Editing a nanobody against a bacterial DUF1858 protein

The starting design is a 126-residue nanobody that sits against a bacterial DUF1858 domain-containing protein, using its three binding loops (CDRs) and part of its framework. All structures and binding changes described here come from computer prediction, with no laboratory measurement.

Target sequence: MSDENNPIDSEMTVLDIISRHRRTEAVFKSYDDQAGECICCHALFEPVRDVAKKYNLDLEKLLAELEAAQ

Starting nanobody: EVQLVESGGGLVQPGGSLRLSCAASGRSISSYDMAWFRQAPGQEREFVAGISGLFGKSLYADSVRGRFTNSRDNSKNTLYLQMNSLRAEDTAVYYCAARVLYEGRSPFSSDAAKYWGQGTLVTVSS

Predicted structure:
Amino acid sequence: MSDENNPIDSEMTVLDIISRHRRTEAVFKSYDDQAGECICCHALFEPVRDVAKKYNLDLEKLLAELEAAQ
Amino acid sequence: EVQLVESGGGLVQPGGSLRLSCAASGRSISSYDMAWFRQAPGQEREFVAGISGLFGKSLYADSVRGRFTNSRDNSKNTLYLQMNSLRAEDTAVYYCAARVLYEGRSPFSSDAAKYWGQGTLVTVSS
């Protein structure tokens, strides 16, 4: 069954999201400069809402970009 | 309370193959996010390969995609990393890691446990 009807949830980890939707890796990489580190390297196991909190990112914007990259 | 023990590291020639094991005890690993990381001397630890607990799908770093394959054997509670076409640049200490939630706790807790093995050394040299 396609994952297209199961939107990206802020409680899913970086690993969960990228493993399902490989194109979303580019979205996380686009935030690495703002984060000051490689998000996929240092926050792989973190839920996206915690990534946004840790790096002071706009969670709603991040989720929208992740959804669009699927 | 998951304990992870890596094994299978060693000396191998360029172009060779090696299979790492990460034996887990304490709890079943079938539903946990798990990953392999590696650290070469003087470098930051880097992601190598992961498997999503939620979806069971694997993710690979670009530097190893097509050469490394991870897998889980739930009957042995073990994560494997098959490394083919090894290069000198793959020399590192390889670590197995898992993310688990505390029983009865919110997944939003900053104390959600991450468990790491002690590492196994892989040396690729002619």

Residues are numbered sequentially along each chain, without an antibody numbering scheme. The nanobody's CDR2 lies along the target helix that carries Leu15, Asp16, Ile18, Ser19 and Arg20. Nearby, a target loop presents Leu44 and Phe45 to a hydrophobic patch formed by the binder's Ala35, Phe37, Phe47 and Ala97. The target's Glu46 makes salt bridges with Arg99 and Lys114 of CDR3. Each round edits the best design so far, called the baseline, and is compared with it.

Round 1 combines p.Phe55Gln and p.Arg99Phe, and the predicted effect is negative. Phe55 in CDR2 rests against the target's Met12, Asp16 and Arg20. Arg99, besides pairing with Glu46, lies against target Phe45 and hydrogen-bonds to its backbone. Glutamine gives up the ring, while phenylalanine can supply neither polar interaction. The variant cannot be placed reliably, and either edit could be responsible.

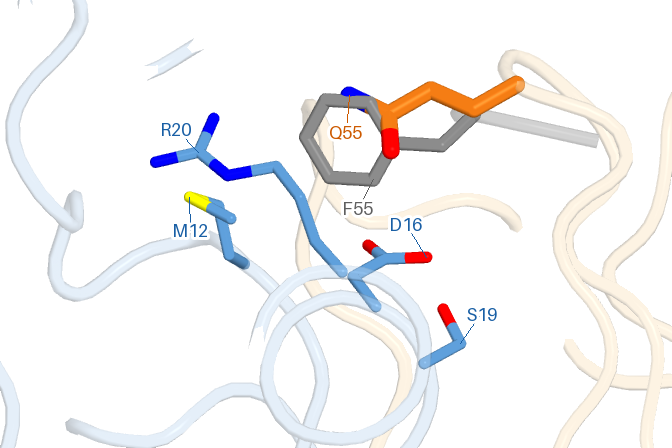
The p.Phe55Gln edit is overlaid on the earlier pose, with the old side chain gray, the new one orange, and target Met12, Asp16, Ser19 and Arg20 blue. The close-ups each come from a single predicted structure, whose polar contacts are dashed; the text follows the consensus of the predictions, so the two can differ.

Round 2 makes p.Ile51Leu, which leaves predicted binding about level. Ile51 in CDR2 only grazes the target's Leu15, so exchanging it for an isomer plausibly matters little, although the variant's pose is uncertain. The baseline keeps isoleucine.

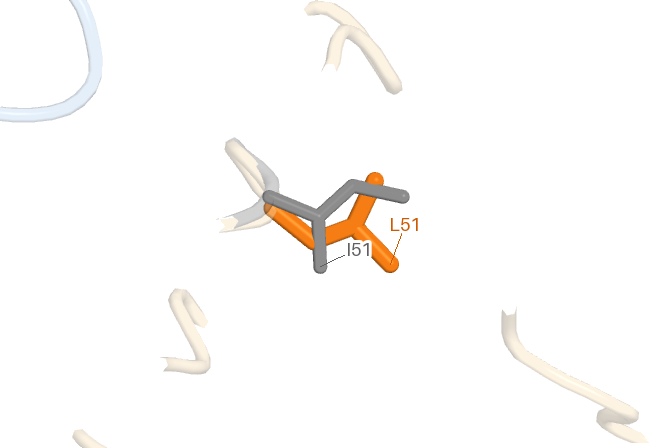
The p.Ile51Leu edit is shown, with no target residue near enough to draw.

In round 3, p.Ser52Thr with p.Arg99Lys comes out behind in the prediction. Ser52 in CDR2 hydrogen-bonds to the target's Asp16. Threonine keeps the hydroxyl but adds a methyl group, and lysine keeps the charge but lacks arginine's broad hydrogen-bonding tip. No dependable pose emerges to show which of these conservative edits matters.

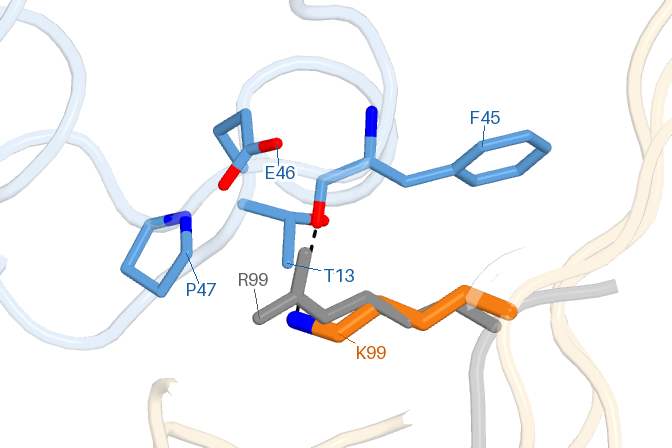
The p.Arg99Lys edit appears beside target Thr13, Phe45, Glu46 and Pro47.

Round 4 pairs p.Asp33Gly with p.Phe55His and is expected to hurt. Asp33 in CDR1 hydrogen-bonds to the target's Thr13 and touches its Leu15 and Phe45, though it also sits near the like-charged Asp16. Glycine removes that side chain altogether, and histidine puts a smaller, more polar ring beside target Met12. Either might weaken the fit, but the new contacts are unresolved.

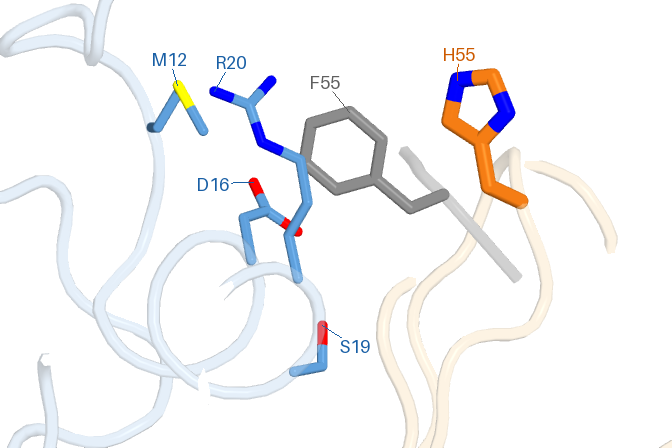
The p.Phe55His edit is overlaid on the earlier pose near target Met12, Asp16, Ser19 and Arg20.

Round 5, p.Met34Phe with p.Ala97Met, gives a predicted loss. Met34 in CDR1 is marginal to the interface, whereas Ala97 in CDR3 lies directly against the target's Phe45. Larger residues could crowd that ring or disturb the nanobody's own core, though without a trustworthy pose this remains conjecture.

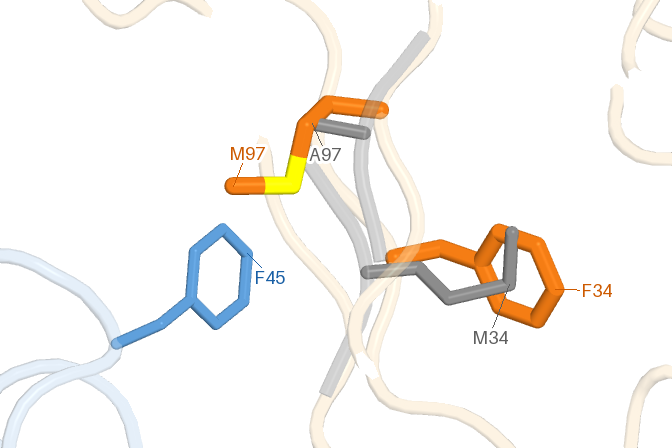
The p.Met34Phe and p.Ala97Met edits are shown with target Phe45.

Round 6 introduces p.Ser52Trp alone, and it is expected to hurt. A small hydroxyl partner for the target's Asp16 becomes the bulkiest side chain available. The variant finds no clear placement; a reasonable inference is that there is little spare room against this helix.

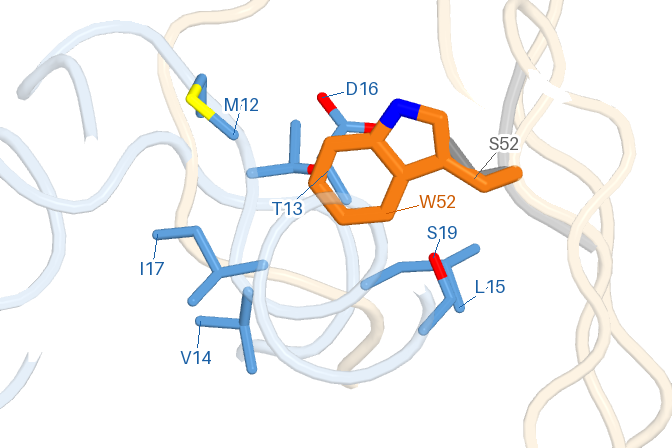
The p.Ser52Trp edit is overlaid on the earlier pose among target Met12, Thr13, Leu15, Asp16 and Ser19.

For round 7, p.Asp33Tyr with p.Phe108Tyr, the predicted effect is negative. Phe108 in CDR3 only brushes the target's Glu11 and Arg49, and it gains just a hydroxyl. Position 33 must fit a large ring where aspartate met target Thr13. That makes it the likelier cause, but the edits are not separated and the pose is doubtful.

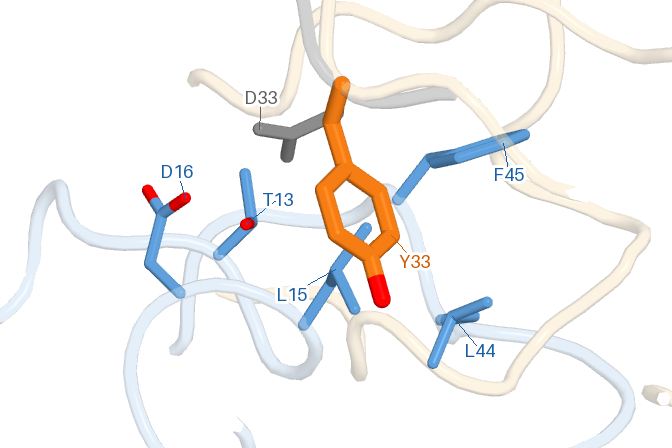
The p.Asp33Tyr edit is overlaid on the earlier pose near target Thr13, Leu15, Asp16, Leu44 and Phe45.

With p.Leu59Arg, round 8 comes out behind in the prediction. Leu59 in CDR2 leans on the target's Leu15, Ile18 and Ser19. Arginine is longer and brings positive charge toward a helix that already carries Arg22. Its size or charge may be unwelcome, but the model gives no firm arrangement to check.

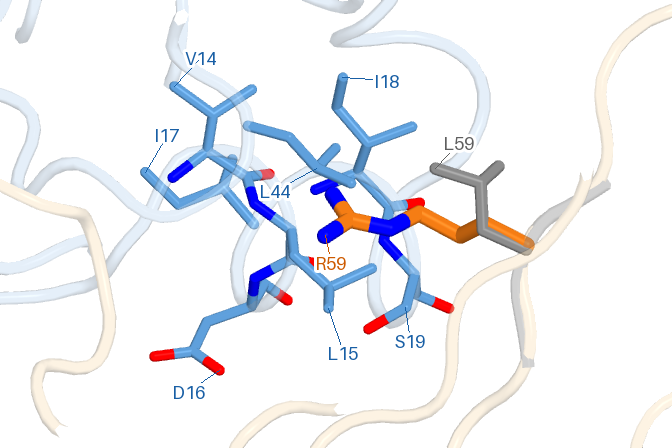
The p.Leu59Arg edit is overlaid on the earlier pose beside target Leu15, Ile18, Ser19 and Leu44.

Round 9 tries p.Asp33His, a predicted loss. Histidine removes the negative charge near the target's Asp16 and can still form hydrogen bonds, yet the complex does not settle into a convincing pose. Aspartate's fit against target Thr13, Leu15 and Phase-adjacent Phe45 may be worth more than any relief of repulsion.

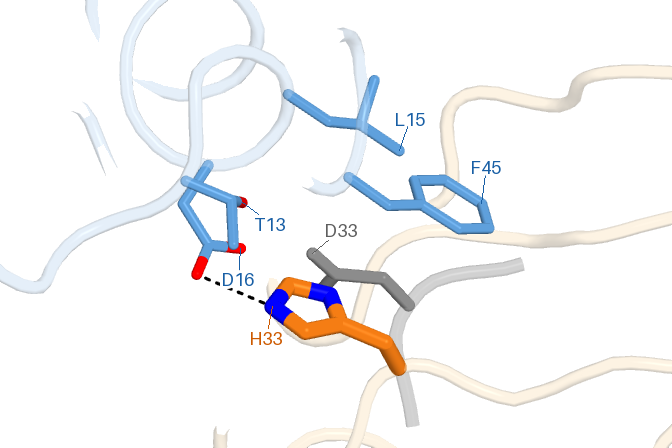
The p.Asp33His edit is shown with target Thr13, Leu15, Asp16 and Phe45.

Round 10 joins p.Lys57His to p.Arg99Phe, and the pair is expected to hurt. Lys57 in CDR2 lies along the target's Ser19, which shorter, stiffer histidine may not reach in the same way. Phenylalanine again removes the polar links from position 99 to the target loop. The pose is undetermined, and neither edit can be singled out.

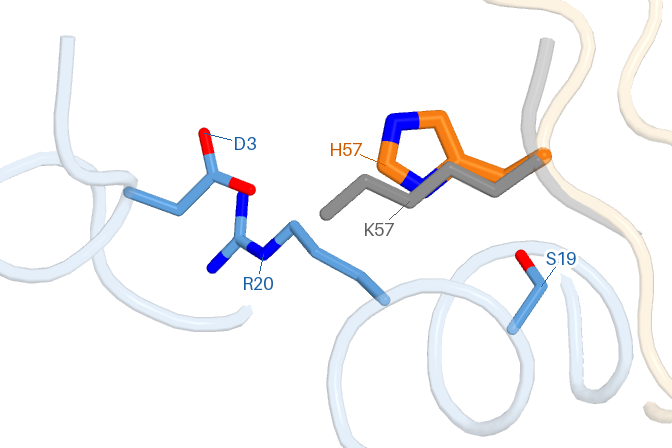
The p.Lys57His edit is overlaid on the earlier pose near target Asp3, Ser19 and Arg20.

In round 11, p.Phe55Leu and p.Lys114Asn together have a negative predicted effect. Leucine stays hydrophobic but offers the target's Met12 and Arg20 no flat ring, while asparagine cannot form a salt bridge with target Glu46. With no reliable pose, the cost cannot be divided between them. The starting design is still the baseline.

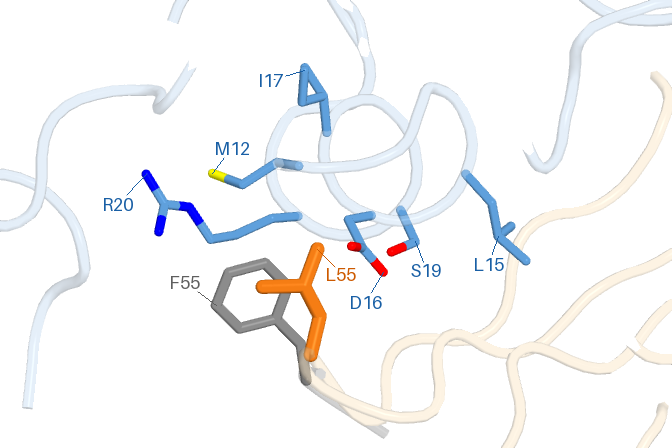
The p.Phe55Leu edit is overlaid on the earlier pose near target Met12, Asp16, Ser19 and Arg20.

Round 12 makes p.Leu59Glu, and the result is a large predicted gain. Glutamate keeps leucine's contacts with the target's Ile18 and Ser19, leaves Leu15 and reaches Arg22. Elsewhere, the binder's Phe47 now meets target Ile18, and its Arg65 forms a salt bridge with target Glu25.

Negative charge near Arg22 may suit this helix, which would also fit the predicted loss with arginine in round 8. However, Glu59 shows no salt bridge of its own and lies near the like-charged Glu25, so the benefit may come partly from the neighboring contacts. This variant becomes the baseline.

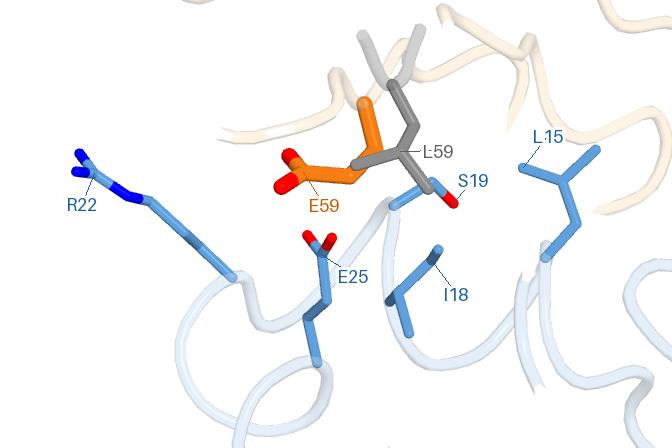
The p.Leu59Glu edit is shown with target Leu15, Ile18, Ser19, Arg22 and Glu25.

Round 13, p.Asp33Asn, comes out behind in the prediction. The binder adopts a different pose, in which Asn33 hydrogen-bonds to the target backbone at Cys40, Cys41, Ala43 and Leu44, with no link to Thr13. Asparagine is almost the same size as aspartate, so bulk alone cannot explain this position. The carboxylate itself may help fix the original orientation.

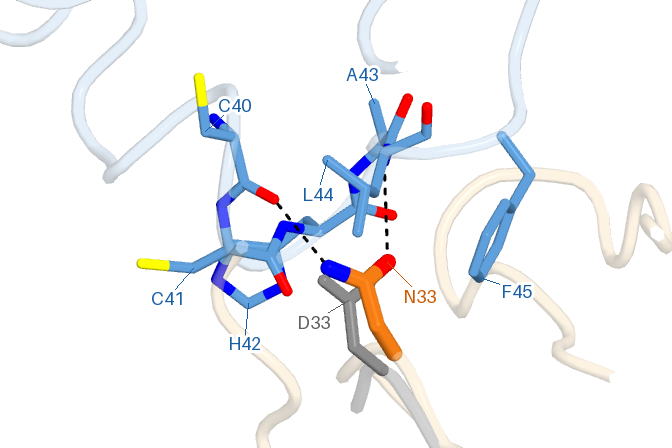
The p.Asp33Asn edit is shown with the old binder overlaid on the new pose, beside target residues Cys40 through Phe45.

Round 14 combines p.Glu59Leu with p.Leu101Pro and is expected to hurt greatly. The restored leucine touches the target's Leu15 again, but the binder's Phe47 loses target Ile18 and its Arg65 stops resting on target Arg22. Position 101 in CDR3 has no lasting target contact as either residue. Undoing round 12 could account for the loss, though proline may also distort the loop.

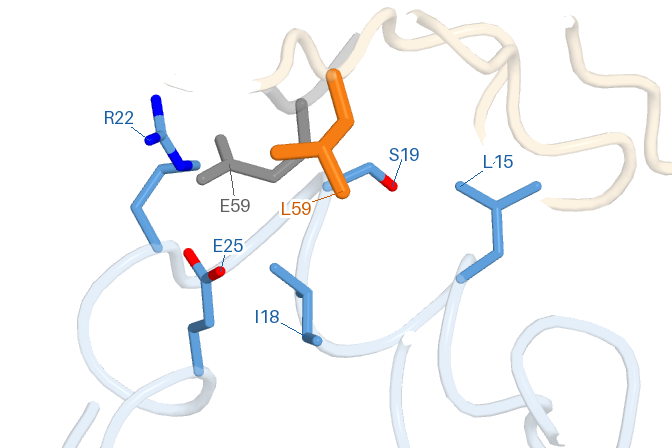
The p.Glu59Leu edit appears beside target Leu15, Ile18, Ser19, Arg22 and Glu25.

Round 15 brings p.Ala35Ser and p.Phe108Glu, with a strongly negative predicted effect. Ala35 in CDR1 sits against the target's Phe45. In this baseline, Phe108 lies on target Glu11 and Met12, and its backbone hydrogen-bonds to target Arg49. Both edits put polar groups where nonpolar ones made contact, and one brings negative charge toward Glu11. Either could be costly, and the variant has no credible pose.

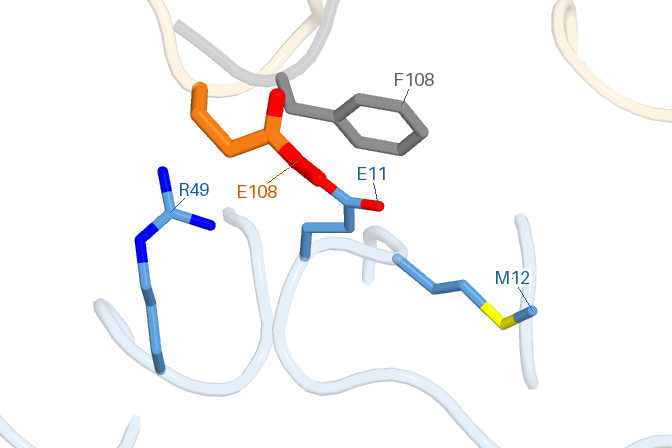
The p.Phe108Glu edit is shown with target Glu11, Met12 and Arg49.

In round 16, p.Ser110His with p.Lys114Gln is expected to help. Ser110 in CDR3 skims the target's Asp50, and histidine makes no persistent contact. Gln114 gives up lysine's salt bridge to target Glu46 and lies against Phe45, while the binder's Leu54 gains contact with target Met12. The salt bridge therefore appears dispensable, perhaps because exposed ion pairs often contribute little. Neither edit can claim the credit alone, and both enter the baseline.

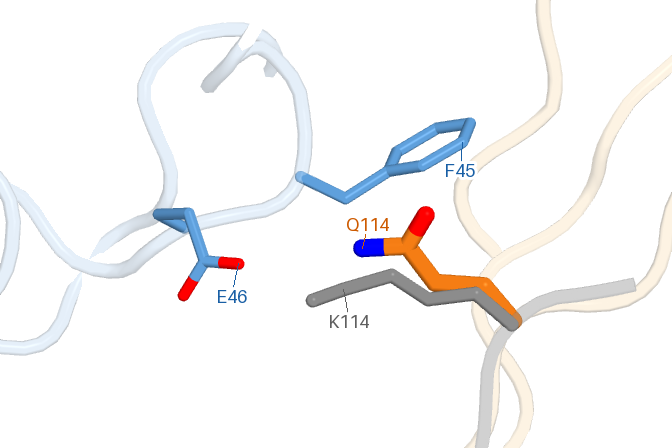
The p.Lys114Gln edit is shown with target Phe45 and Glu46.

Round 17 makes p.Ser58Leu and falls far behind in the prediction. Ser58 has only a glancing contact with the target's Ser19, which does not explain so large an effect. The variant's placement is uncertain, but leucine might disturb CDR2 between Lys57 and Glu59, both of which meet the helix.

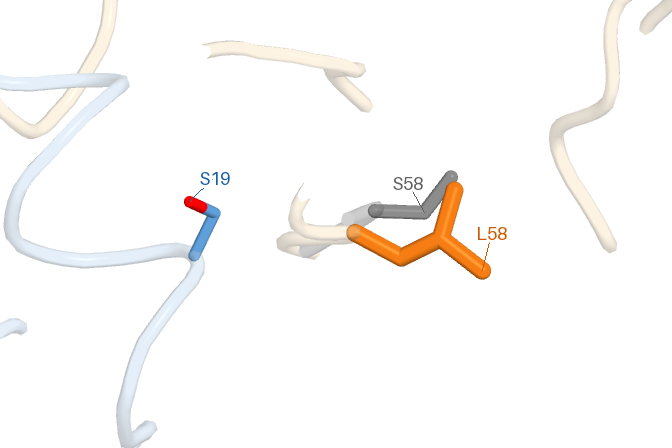
The p.Ser58Leu edit is overlaid on the earlier pose beside target Ser19.

Round 18, p.Asp33Phe, produces a large predicted loss. A ring might seem suited to the target's Leu15 and Phe45, but it cannot keep the side-chain hydrogen bond to Thr13, and no stable placement is predicted. Together with histidine and asparagine, this suggests that the site favors aspartate's particular combination of shape and charge.

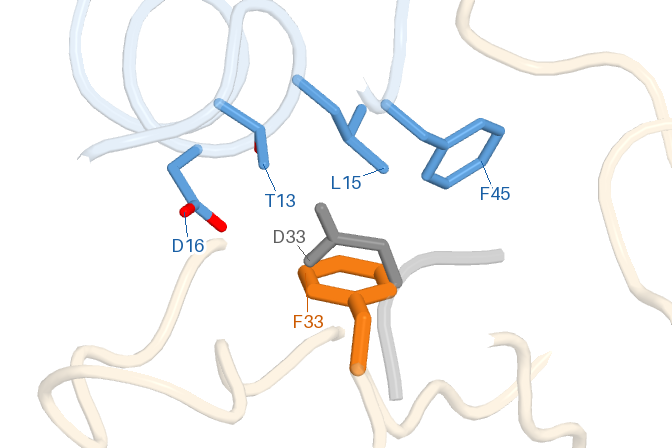
The p.Asp33Phe edit is shown with target Thr13, Leu15, Asp16 and Phe45.

Round 19 pairs p.Ala98Val with p.Leu101Arg, and the predicted effect is positive. Position 98 in CDR3 only grazes the target's Phe45 before and after, and position 101 still has no sustained contact. The contacts do not explain the gain, although an effect on the loop's shape is possible. Both edits are carried forward.

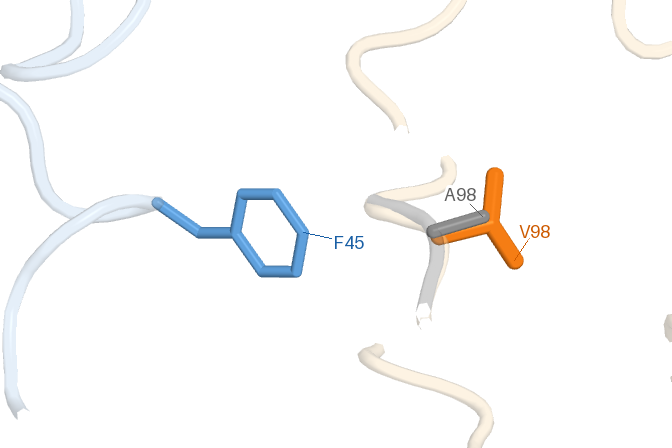
The p.Ala98Val edit is shown with target Phe45.

This last baseline is the best design overall. It carries p.Leu59Glu, p.Ala98Val, p.Leu101Arg, p.Ser110His and p.Lys114Gln, and it comes out far ahead of the start in the prediction, with a confidently modelled interface.

Final nanobody: EVQLVESGGGLVQPGGSLRLSCAASGRSISSYDMAWFRQAPGQEREFVAGISGLFGKSEYADSVRGRFTNSRDNSKNTLYLQMNSLRAEDTAVYYCAVRVRYEGRSPFSHDAAQYWGQGTLVTVSS

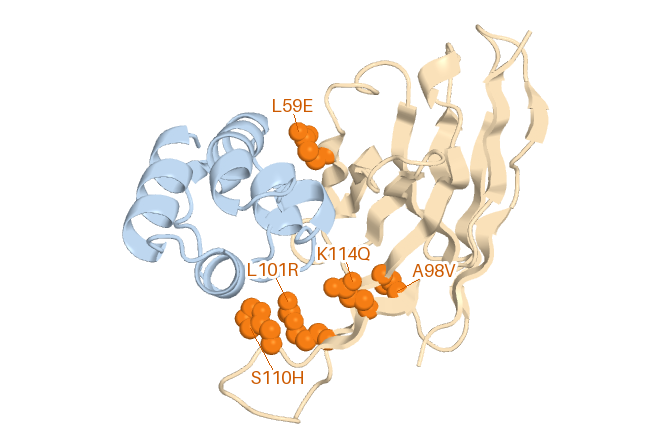
The whole final complex is shown with the target pale blue, the binder pale orange and the side chains that differ from the start as orange spheres.

The predictions favor a binder that encloses the target's Phe45 and Leu44 while following the neighboring helix. In the final model, the binder's small Ala35 and Ala97, aromatic Phe37 and longer Arg99 and Gln114 surround Phe45. Binder Phe47 spans target Ile18, Cys41 and Leu44, and binder Glu44 hydrogen-bonds to target His42. Arg99 keeps its hydrogen bond to the Phe45 backbone, but no salt bridge to target Glu46 remains.

Along the helix, the predictions favor aspartate at binder position 33 to meet target Thr13, small Ser52 to bond with target Asp16, and hydrophobic Leu54 and Phe55 over target Met12. Glutamate at 59 gives the clearest predicted gain from a single edit, and beside it the binder's Asp62 pairs with target Arg22 and Lys29, and its Arg65 with target Glu25.

The predictions argue against replacing Asp33, adding bulk at 52 or 58, and putting arginine at 59. They also favor keeping Ala35, Phe55, Ala97, Arg99 and Phe108, with less certainty, because those residues are only ever changed alongside another edit.